Interviewer: A phenylalanine stands out on one helix of this site, with lysines nearby and an aliphatic patch further along. The target is RNA polymerase subunit sigma-70 from Pasteurellaceae, possibly just one domain, and the binder is a 64-residue minibinder.

Target: MRGYTFTNIEALSISYGRWCRANPNISYPSMQPFLREATPEDRYPVIPLSDEMGMLIHDKLLVMCKVSPLLFEVFMRKYVSKQEVKRILFELDIKEDFYKKHLFAAKQSLLLMLSENKCIFLA

Starting binder: MDRIEELAEQALDPDMSPEDMGELLLAIYDMLYDITTSGDDSKDDEEIAELREMAMALLQRLMQ

Computed backbone of the complex, before any changes:
Amino acid sequence: MRGYTFTNIEALSISYGRWCRANPNISYPSMQPFLREATPEDRYPVIPLSDEMGMLIHDKLLVMCKVSPLLFEVFMRKYVSKQEVKRILFELDIKEDFYKKHLFAAKQSLLLMLSENKCIFLA
Amino acid sequence: MDRIEELAEQALDPDMSPEDMGELLLAIYDMLYDITTSGDDSKDDEEIAELREMAMALLQRLMQ
């Protein structure tokens, strides 16, 4: 785990989404609905997360789901499915401010939980 | 600061259900969001650190 350096939580979140879409054979049942909705892979190269790191992040997202299933749903739709914000708002029946606060909360929870696992964030 | 003290007292309650801890955590994140993203450029690093510390404590209990 100590070999991973992330510039920020956004970069980590994007990398996690790419890991999920690139590794469907390791996917969890809770991940599958979001993979079925995922857009095609990006054209640009991405250094994939190790399976160990991807699985760690997913475990923390499951803790987040205990806090609020909506936190999990917003994060997964944004970063794994890559849904447009308008679609997320419509399908979850939420307002944009509510979405922004929940996405922020999800990323903060992930940041804090991963700091206990000695993940390195560069500013 | 009165609101942060109120949250801190609630966070010390050992009898909170997981649902109550989740609600408190969301309230903490709501304050963090307002501090960091609203037009009020609050630069009180001590308040941010305290809110993060409370959030971490709640997350640790939820991870058990």

How do they meet?

Designer: Binder helix 2 lies against that phenylalanine, F104, and the target's K101, V67 and L71. Helix 3 covers the target's L112, M113 and E116. All structures and binding effects here are predictions; none come from measurements.

Interviewer: Every mutation is in the binder. P18E replaces a helix 2 proline with no steady target contact. Would this candidate outcompete the start?

Designer: Yes, it is predicted to, and becomes the best design so far. E18 forms a salt bridge with the target's K66, a likely source of the gain.

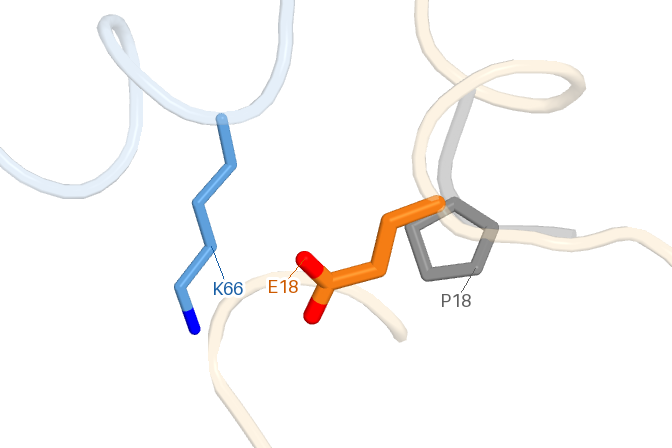
P18E near the target's K66, with the old side chain gray, the new one orange and target residues blue. Only one of the repeated predictions is pictured each time, with dashes for its possible hydrogen bonds; some don't hold up in repeat predictions, and the text doesn't count them.

Interviewer: E18W, Y33N, T36L and M63Y come together. E18 pairs with the target's K66, Y33 rests on K100, K101 and F104, T36 grazes F104, and M63 meets K60, V63 and M113. Does affinity fall?

Designer: Yes, predicted affinity falls sharply, and no reliable binding arrangement emerges. Losing the ring at 33 could contribute, but the mutations can't be separated.

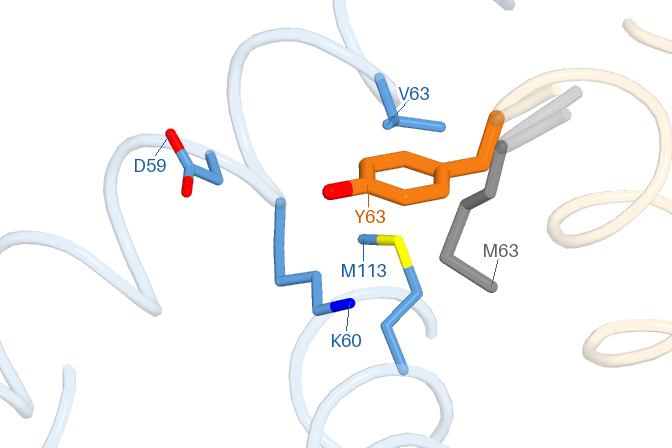
M63Y with the target's K60, V63 and M113.

Interviewer: Next are E18D, L26I, M56H and Q60L. Besides E18's bridge, L26 covers the target's V67 and L71, M56 touches L112 and E116, and Q60 hydrogen-bonds to E116. Does this outperform the best design so far?

Designer: No, it is predicted to underperform. The shorter D18 hardly reaches K66, I26 loses V67, and L60 touches E116 without a hydrogen bond. These losses may outweigh H56's hydrogen bonds to E116 and the L112 backbone, and a new bridge from binder D34 to K101.

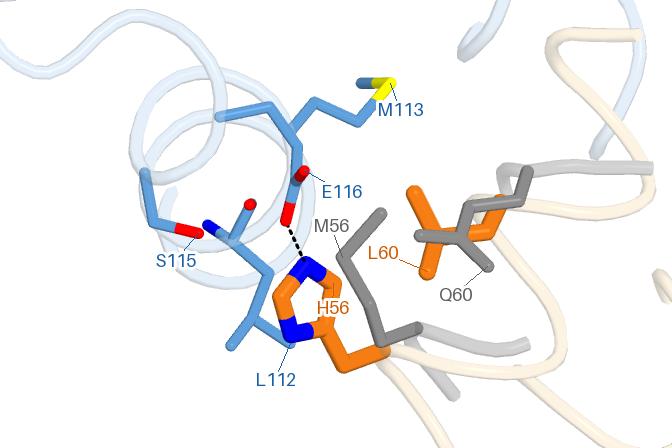
M56H and Q60L with the target's L112 and E116.

Interviewer: R52, in helix 3, leans on the target's L112. Would R52Q tighten or loosen the grip?

Designer: Neither, by prediction, so it isn't kept. Q52 still leans on L112, suggesting that contact needs no charge, though binder L59 loses the target's S109.

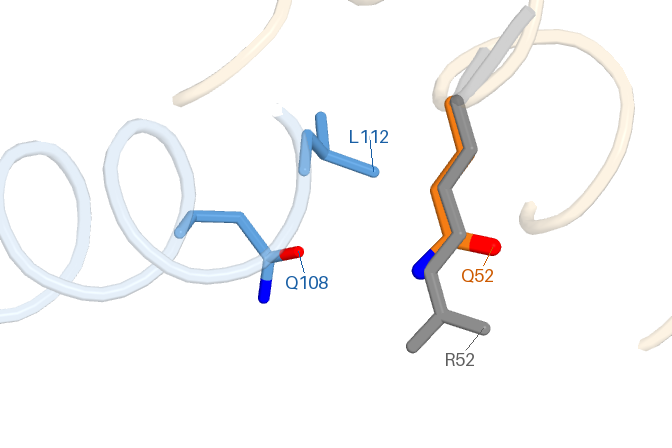
R52Q with the target's Q108 and L112.

Interviewer: L26T changes the leucine covering the target's V67 and L71. Would it outcompete the best design so far?

Designer: No, it is expected to lose. T26 makes no steady contact; threonine is probably too short and polar for that hydrophobic patch.

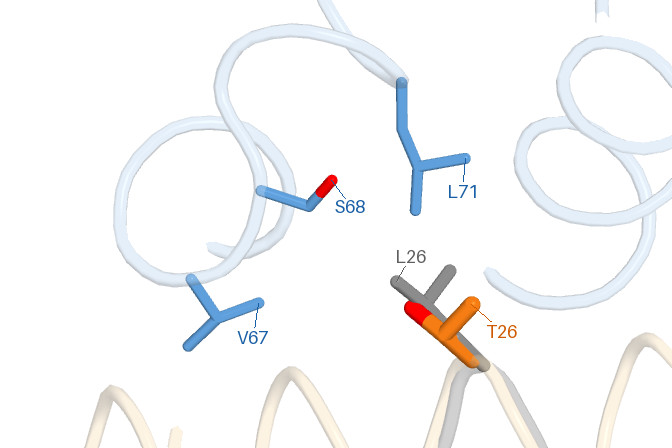
L26T with the target's V67, S68 and L71.

Interviewer: Y33 lies against the target's K100, K101 and F104. Does Y33V reduce affinity?

Designer: Yes, predicted affinity drops steeply, leaving no trustworthy placement of the binder. Tyrosine can cover both the phenyl ring and the lysines' hydrocarbon stems, a span valine presumably cannot match.

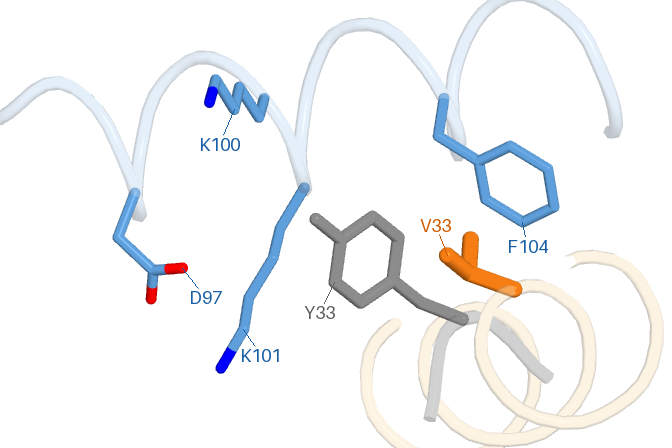
Y33V with the target's K100, K101 and F104.

Interviewer: Take L26V, Y33L, D34Q and T36V. L26 and Y33 hold the contacts just described, while D34 and T36 brush the target's K101 and F104 respectively. Is this a better binder?

Designer: No, it is predicted to be far worse, with no dependable pose. That fits a need for reach at 26 and a ring at 33, without isolating either.

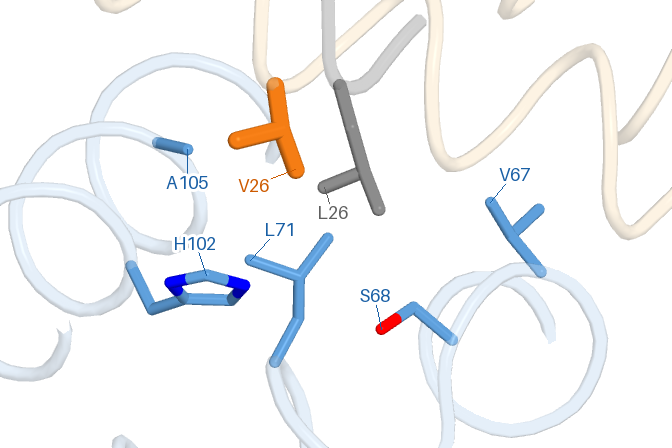
L26V with the target's V67, L71 and H102.

Interviewer: How about G22V, D30Q, M56N and L59I? G22 skims the target's V67 and D30 skims K101; M56 contacts L112 and E116, and L59 sits on S109, L112 and M113. Tighter or looser?

Designer: Much looser, in the prediction, with no convincing complex. Polar asparagine and beta-branched isoleucine may suit the surface around L112 poorly, though the cause is unresolved.

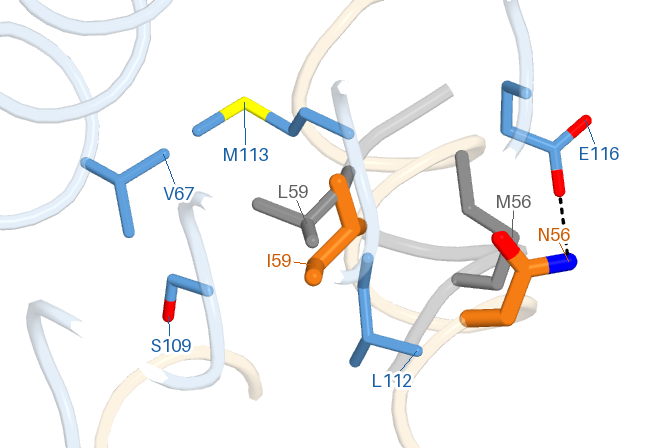
L59I and M56N with the target's S109, L112, M113 and E116.

Interviewer: D13N alters a loop residue with no steady target contact. Would it win out?

Designer: Plausibly not; the predictions look evenly matched. N13 makes no lasting contact either and isn't kept.

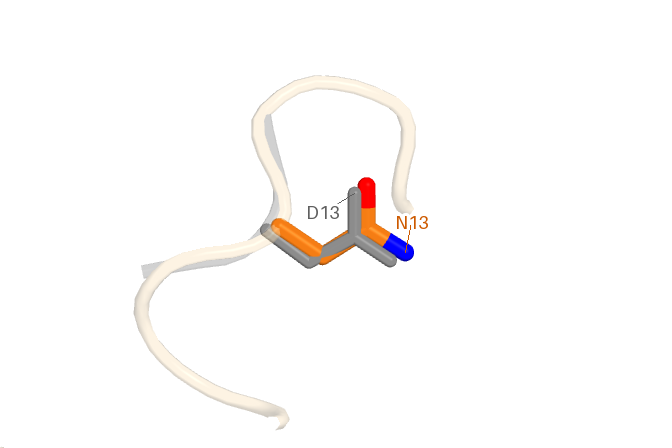
D13N, with no target residue close enough to draw.

Interviewer: Now L26M, Y29F, L32M and M56L. L26 covers the target's V67 and L71. Y29 lies on A105, Q108 and S109, hydrogen-bonding to the last. L32 touches F104, and M56 touches L112 and E116. Does affinity decrease?

Designer: No, predicted affinity increases, making this the best design so far. M26 extends to S68 and H102, F29 gives up the hydrogen bond but adds L112, and M32 adds Q108. L56 keeps the same partners, and binder D34 bridges to K101. Broader packing probably helps, but no single mutation can take the credit.

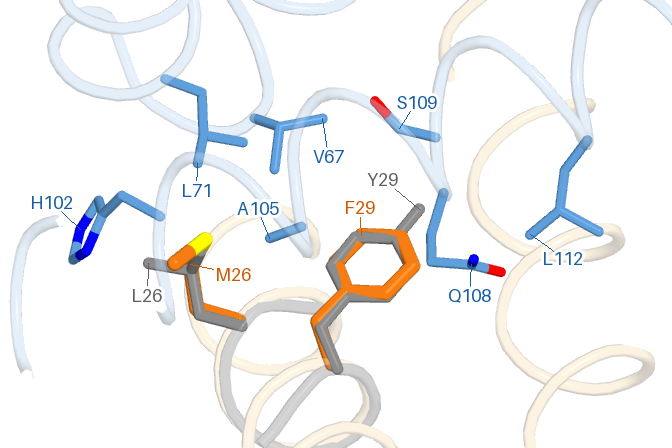
Y29F and L26M with the target's V67, L71, H102, A105, S109 and L112.

Interviewer: On this new background, R52 still touches the target's L112. Is R52Q an improvement here?

Designer: No, predicted performance is on par. Glutamine again preserves the L112 contact, and arginine stays.

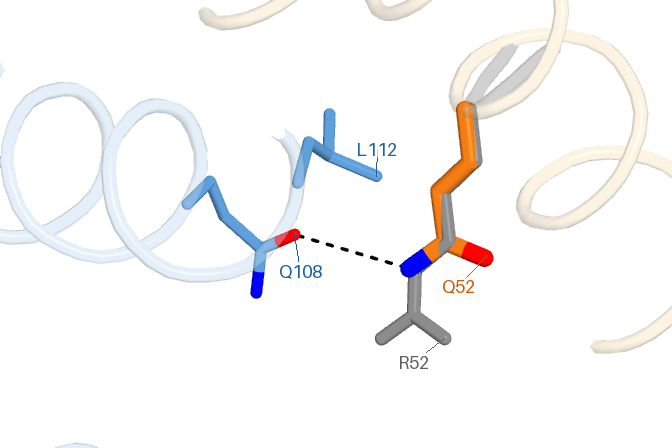
R52Q beside the target's Q108 and L112.

Interviewer: Consider F29V, Y33V, D34R and T36D. F29 spans the target's A105, Q108, S109 and L112; Y33 covers K100, K101 and F104; D34 pairs with K101; T36 grazes F104. What happens to the grip?

Designer: It is predicted to loosen greatly, with no credible pose. Y33V alone does that on the earlier background; losing another ring and placing arginine near K101 may compound it.

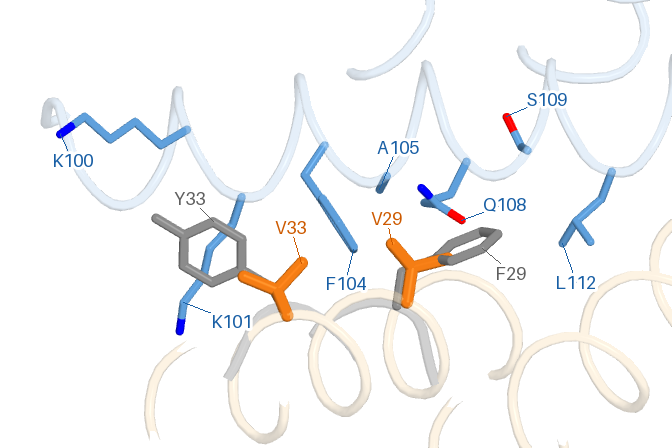
F29V and Y33V, laid onto the earlier design's pose, with the target's K101, F104, A105 and L112.

Interviewer: Then L25F, D30A, L59F and L62M. L25 touches the target's V67, D30 brushes K101, L59 meets S109, L112 and M113, and L62 lies against K66 with a backbone hydrogen bond. Would this outcompete the best design so far?

Designer: No, it is expected to lose heavily, and its placement is uncertain. Phenylalanines might crowd spaces that fit leucine, but neither is examined alone.

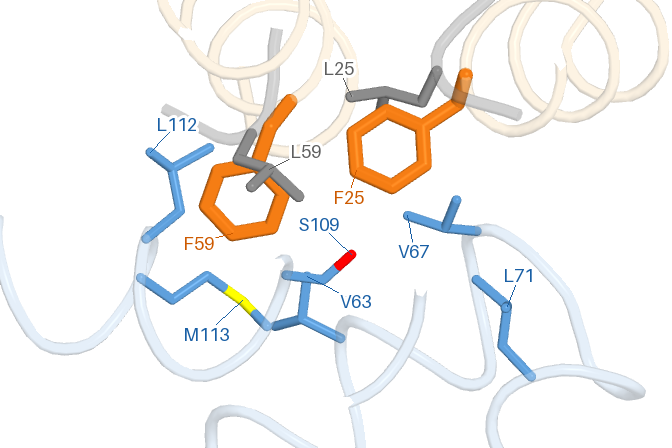
L59F and L25F with the target's V67, S109, L112 and M113.

Interviewer: E46R reverses a helix 3 charge with no steady target partner. Does it reduce affinity?

Designer: No, predicted affinity holds steady. R46 finds no partner either, so the charge seems unimportant there, and E46 stays.

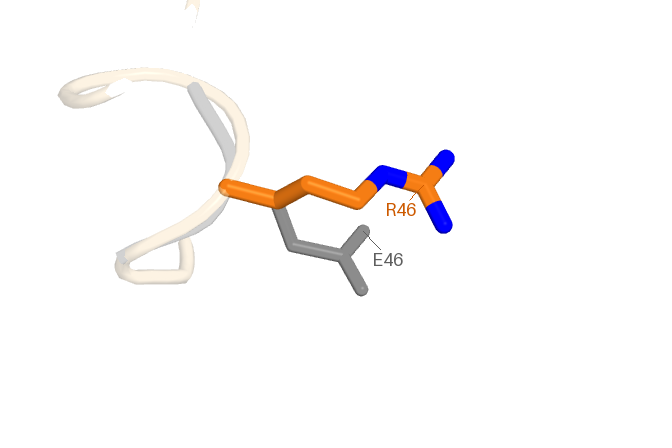
E46R, with no target residue near enough to show.

Interviewer: Next come M21I, D34G, R52Q and Q60R. M21 has no steady contact, D34 pairs with the target's K101, R52 touches L112, and Q60 hydrogen-bonds to E116. Does this do better?

Designer: No, it is predicted to be level, and isn't kept. I21 stays clear and G34 loses the bridge. Meanwhile R60 forms a salt bridge with E116, Q52 adds a hydrogen bond to Q108, and binder T36 settles on F104. Gains and losses may cancel.

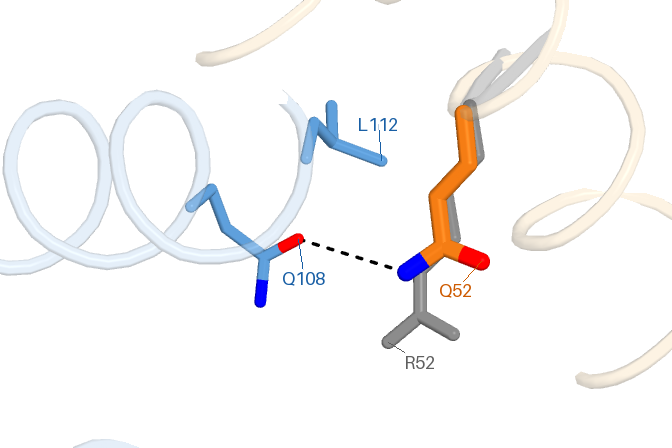
R52Q with the target's Q108 and L112.

Interviewer: Would E18Q, L25Q, L56S and Q60D tighten or loosen the grip? E18 bridges to the target's K66, L25 touches V67, L56 meets L112 and E116, and Q60 hydrogen-bonds to E116.

Designer: Loosen it greatly, the prediction says. Q18 loses the bridge, Q25 and S56 scarcely touch the target, and D60 puts a negative charge beside E116. Binder M26 also loses V67, S68 and L71, although L62 gains V67. Thinner hydrophobic packing and repulsion are plausible causes.

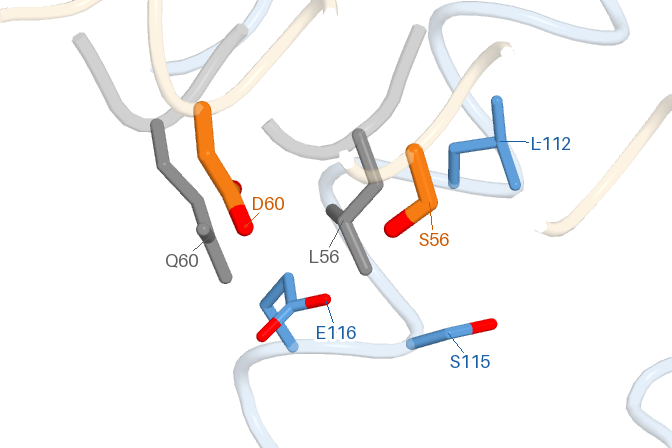
L56S and Q60D with the target's L112 and E116.

Interviewer: Take G22A, T36S, E47Q and R52Q. G22 skims the target's K66 and V67, T36 grazes F104, E47 has no steady contact, and R52 touches L112. Would this outcompete the best design so far?

Designer: Plausibly not; they are predicted to be evenly matched. A22 rests on V67 and Q52 hydrogen-bonds to Q108, while S36 and Q47 change little. Binder E18 loses its bridge and M26 loses S68, perhaps offsetting the gains.

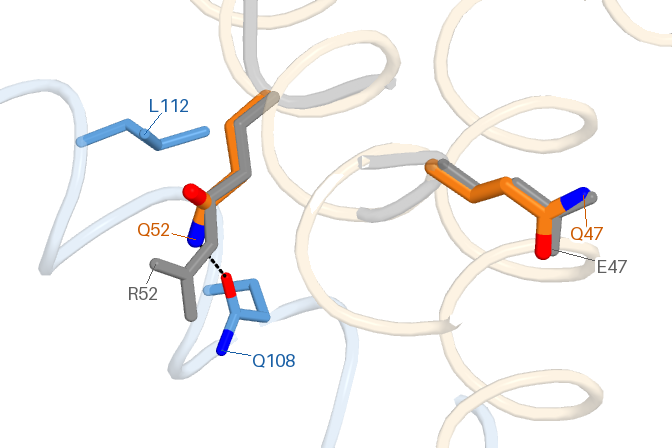
R52Q and E47Q with the target's Q108 and L112.

Interviewer: Which design comes out best overall?

Designer: The one carrying P18E, L26M, Y29F, L32M and M56L. It is predicted to bind better than the start, with a confidently modelled interface.

Final binder: MDRIEELAEQALDPDMSEEDMGELLMAIFDMMYDITTSGDDSKDDEEIAELREMALALLQRLMQ

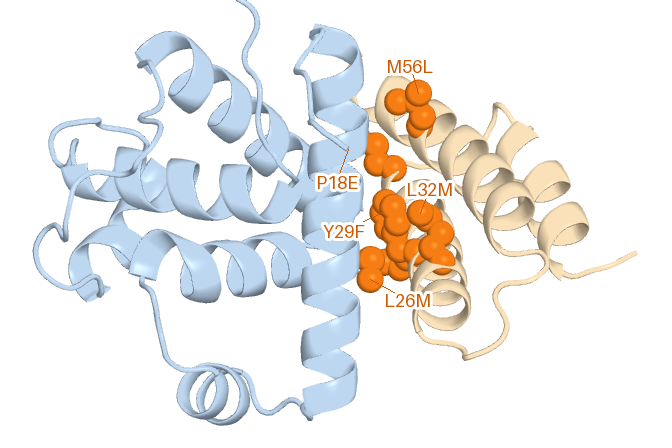
The whole final complex, target pale blue and binder pale orange, with side chains that differ from the start as orange spheres.

Interviewer: What does this target want from a binder?

Designer: The predictions favor tyrosine at binder position 33, over the target's K100, K101 and F104, and a long hydrophobic side chain at 26, over V67 and L71. Glutamate at 18, within reach of K66, also helps. Each of these positions has support from a single mutation.

Less directly, they favor phenylalanine at 29, methionine at 32, and leucine or methionine at 25, 56, 59 and 63, against the target's surface from V63 and V67 across to L112 and M113. Glutamine or arginine at 60 suits E116. Positions 13, 46 and 52 tolerate the changes tried.

They argue against shrinking 33 or putting a short polar residue at 26. On the evidence of combined mutations, also avoid an acid facing E116, polar residues in the hydrophobic contacts, and bulky rings at 25, 59 or 63.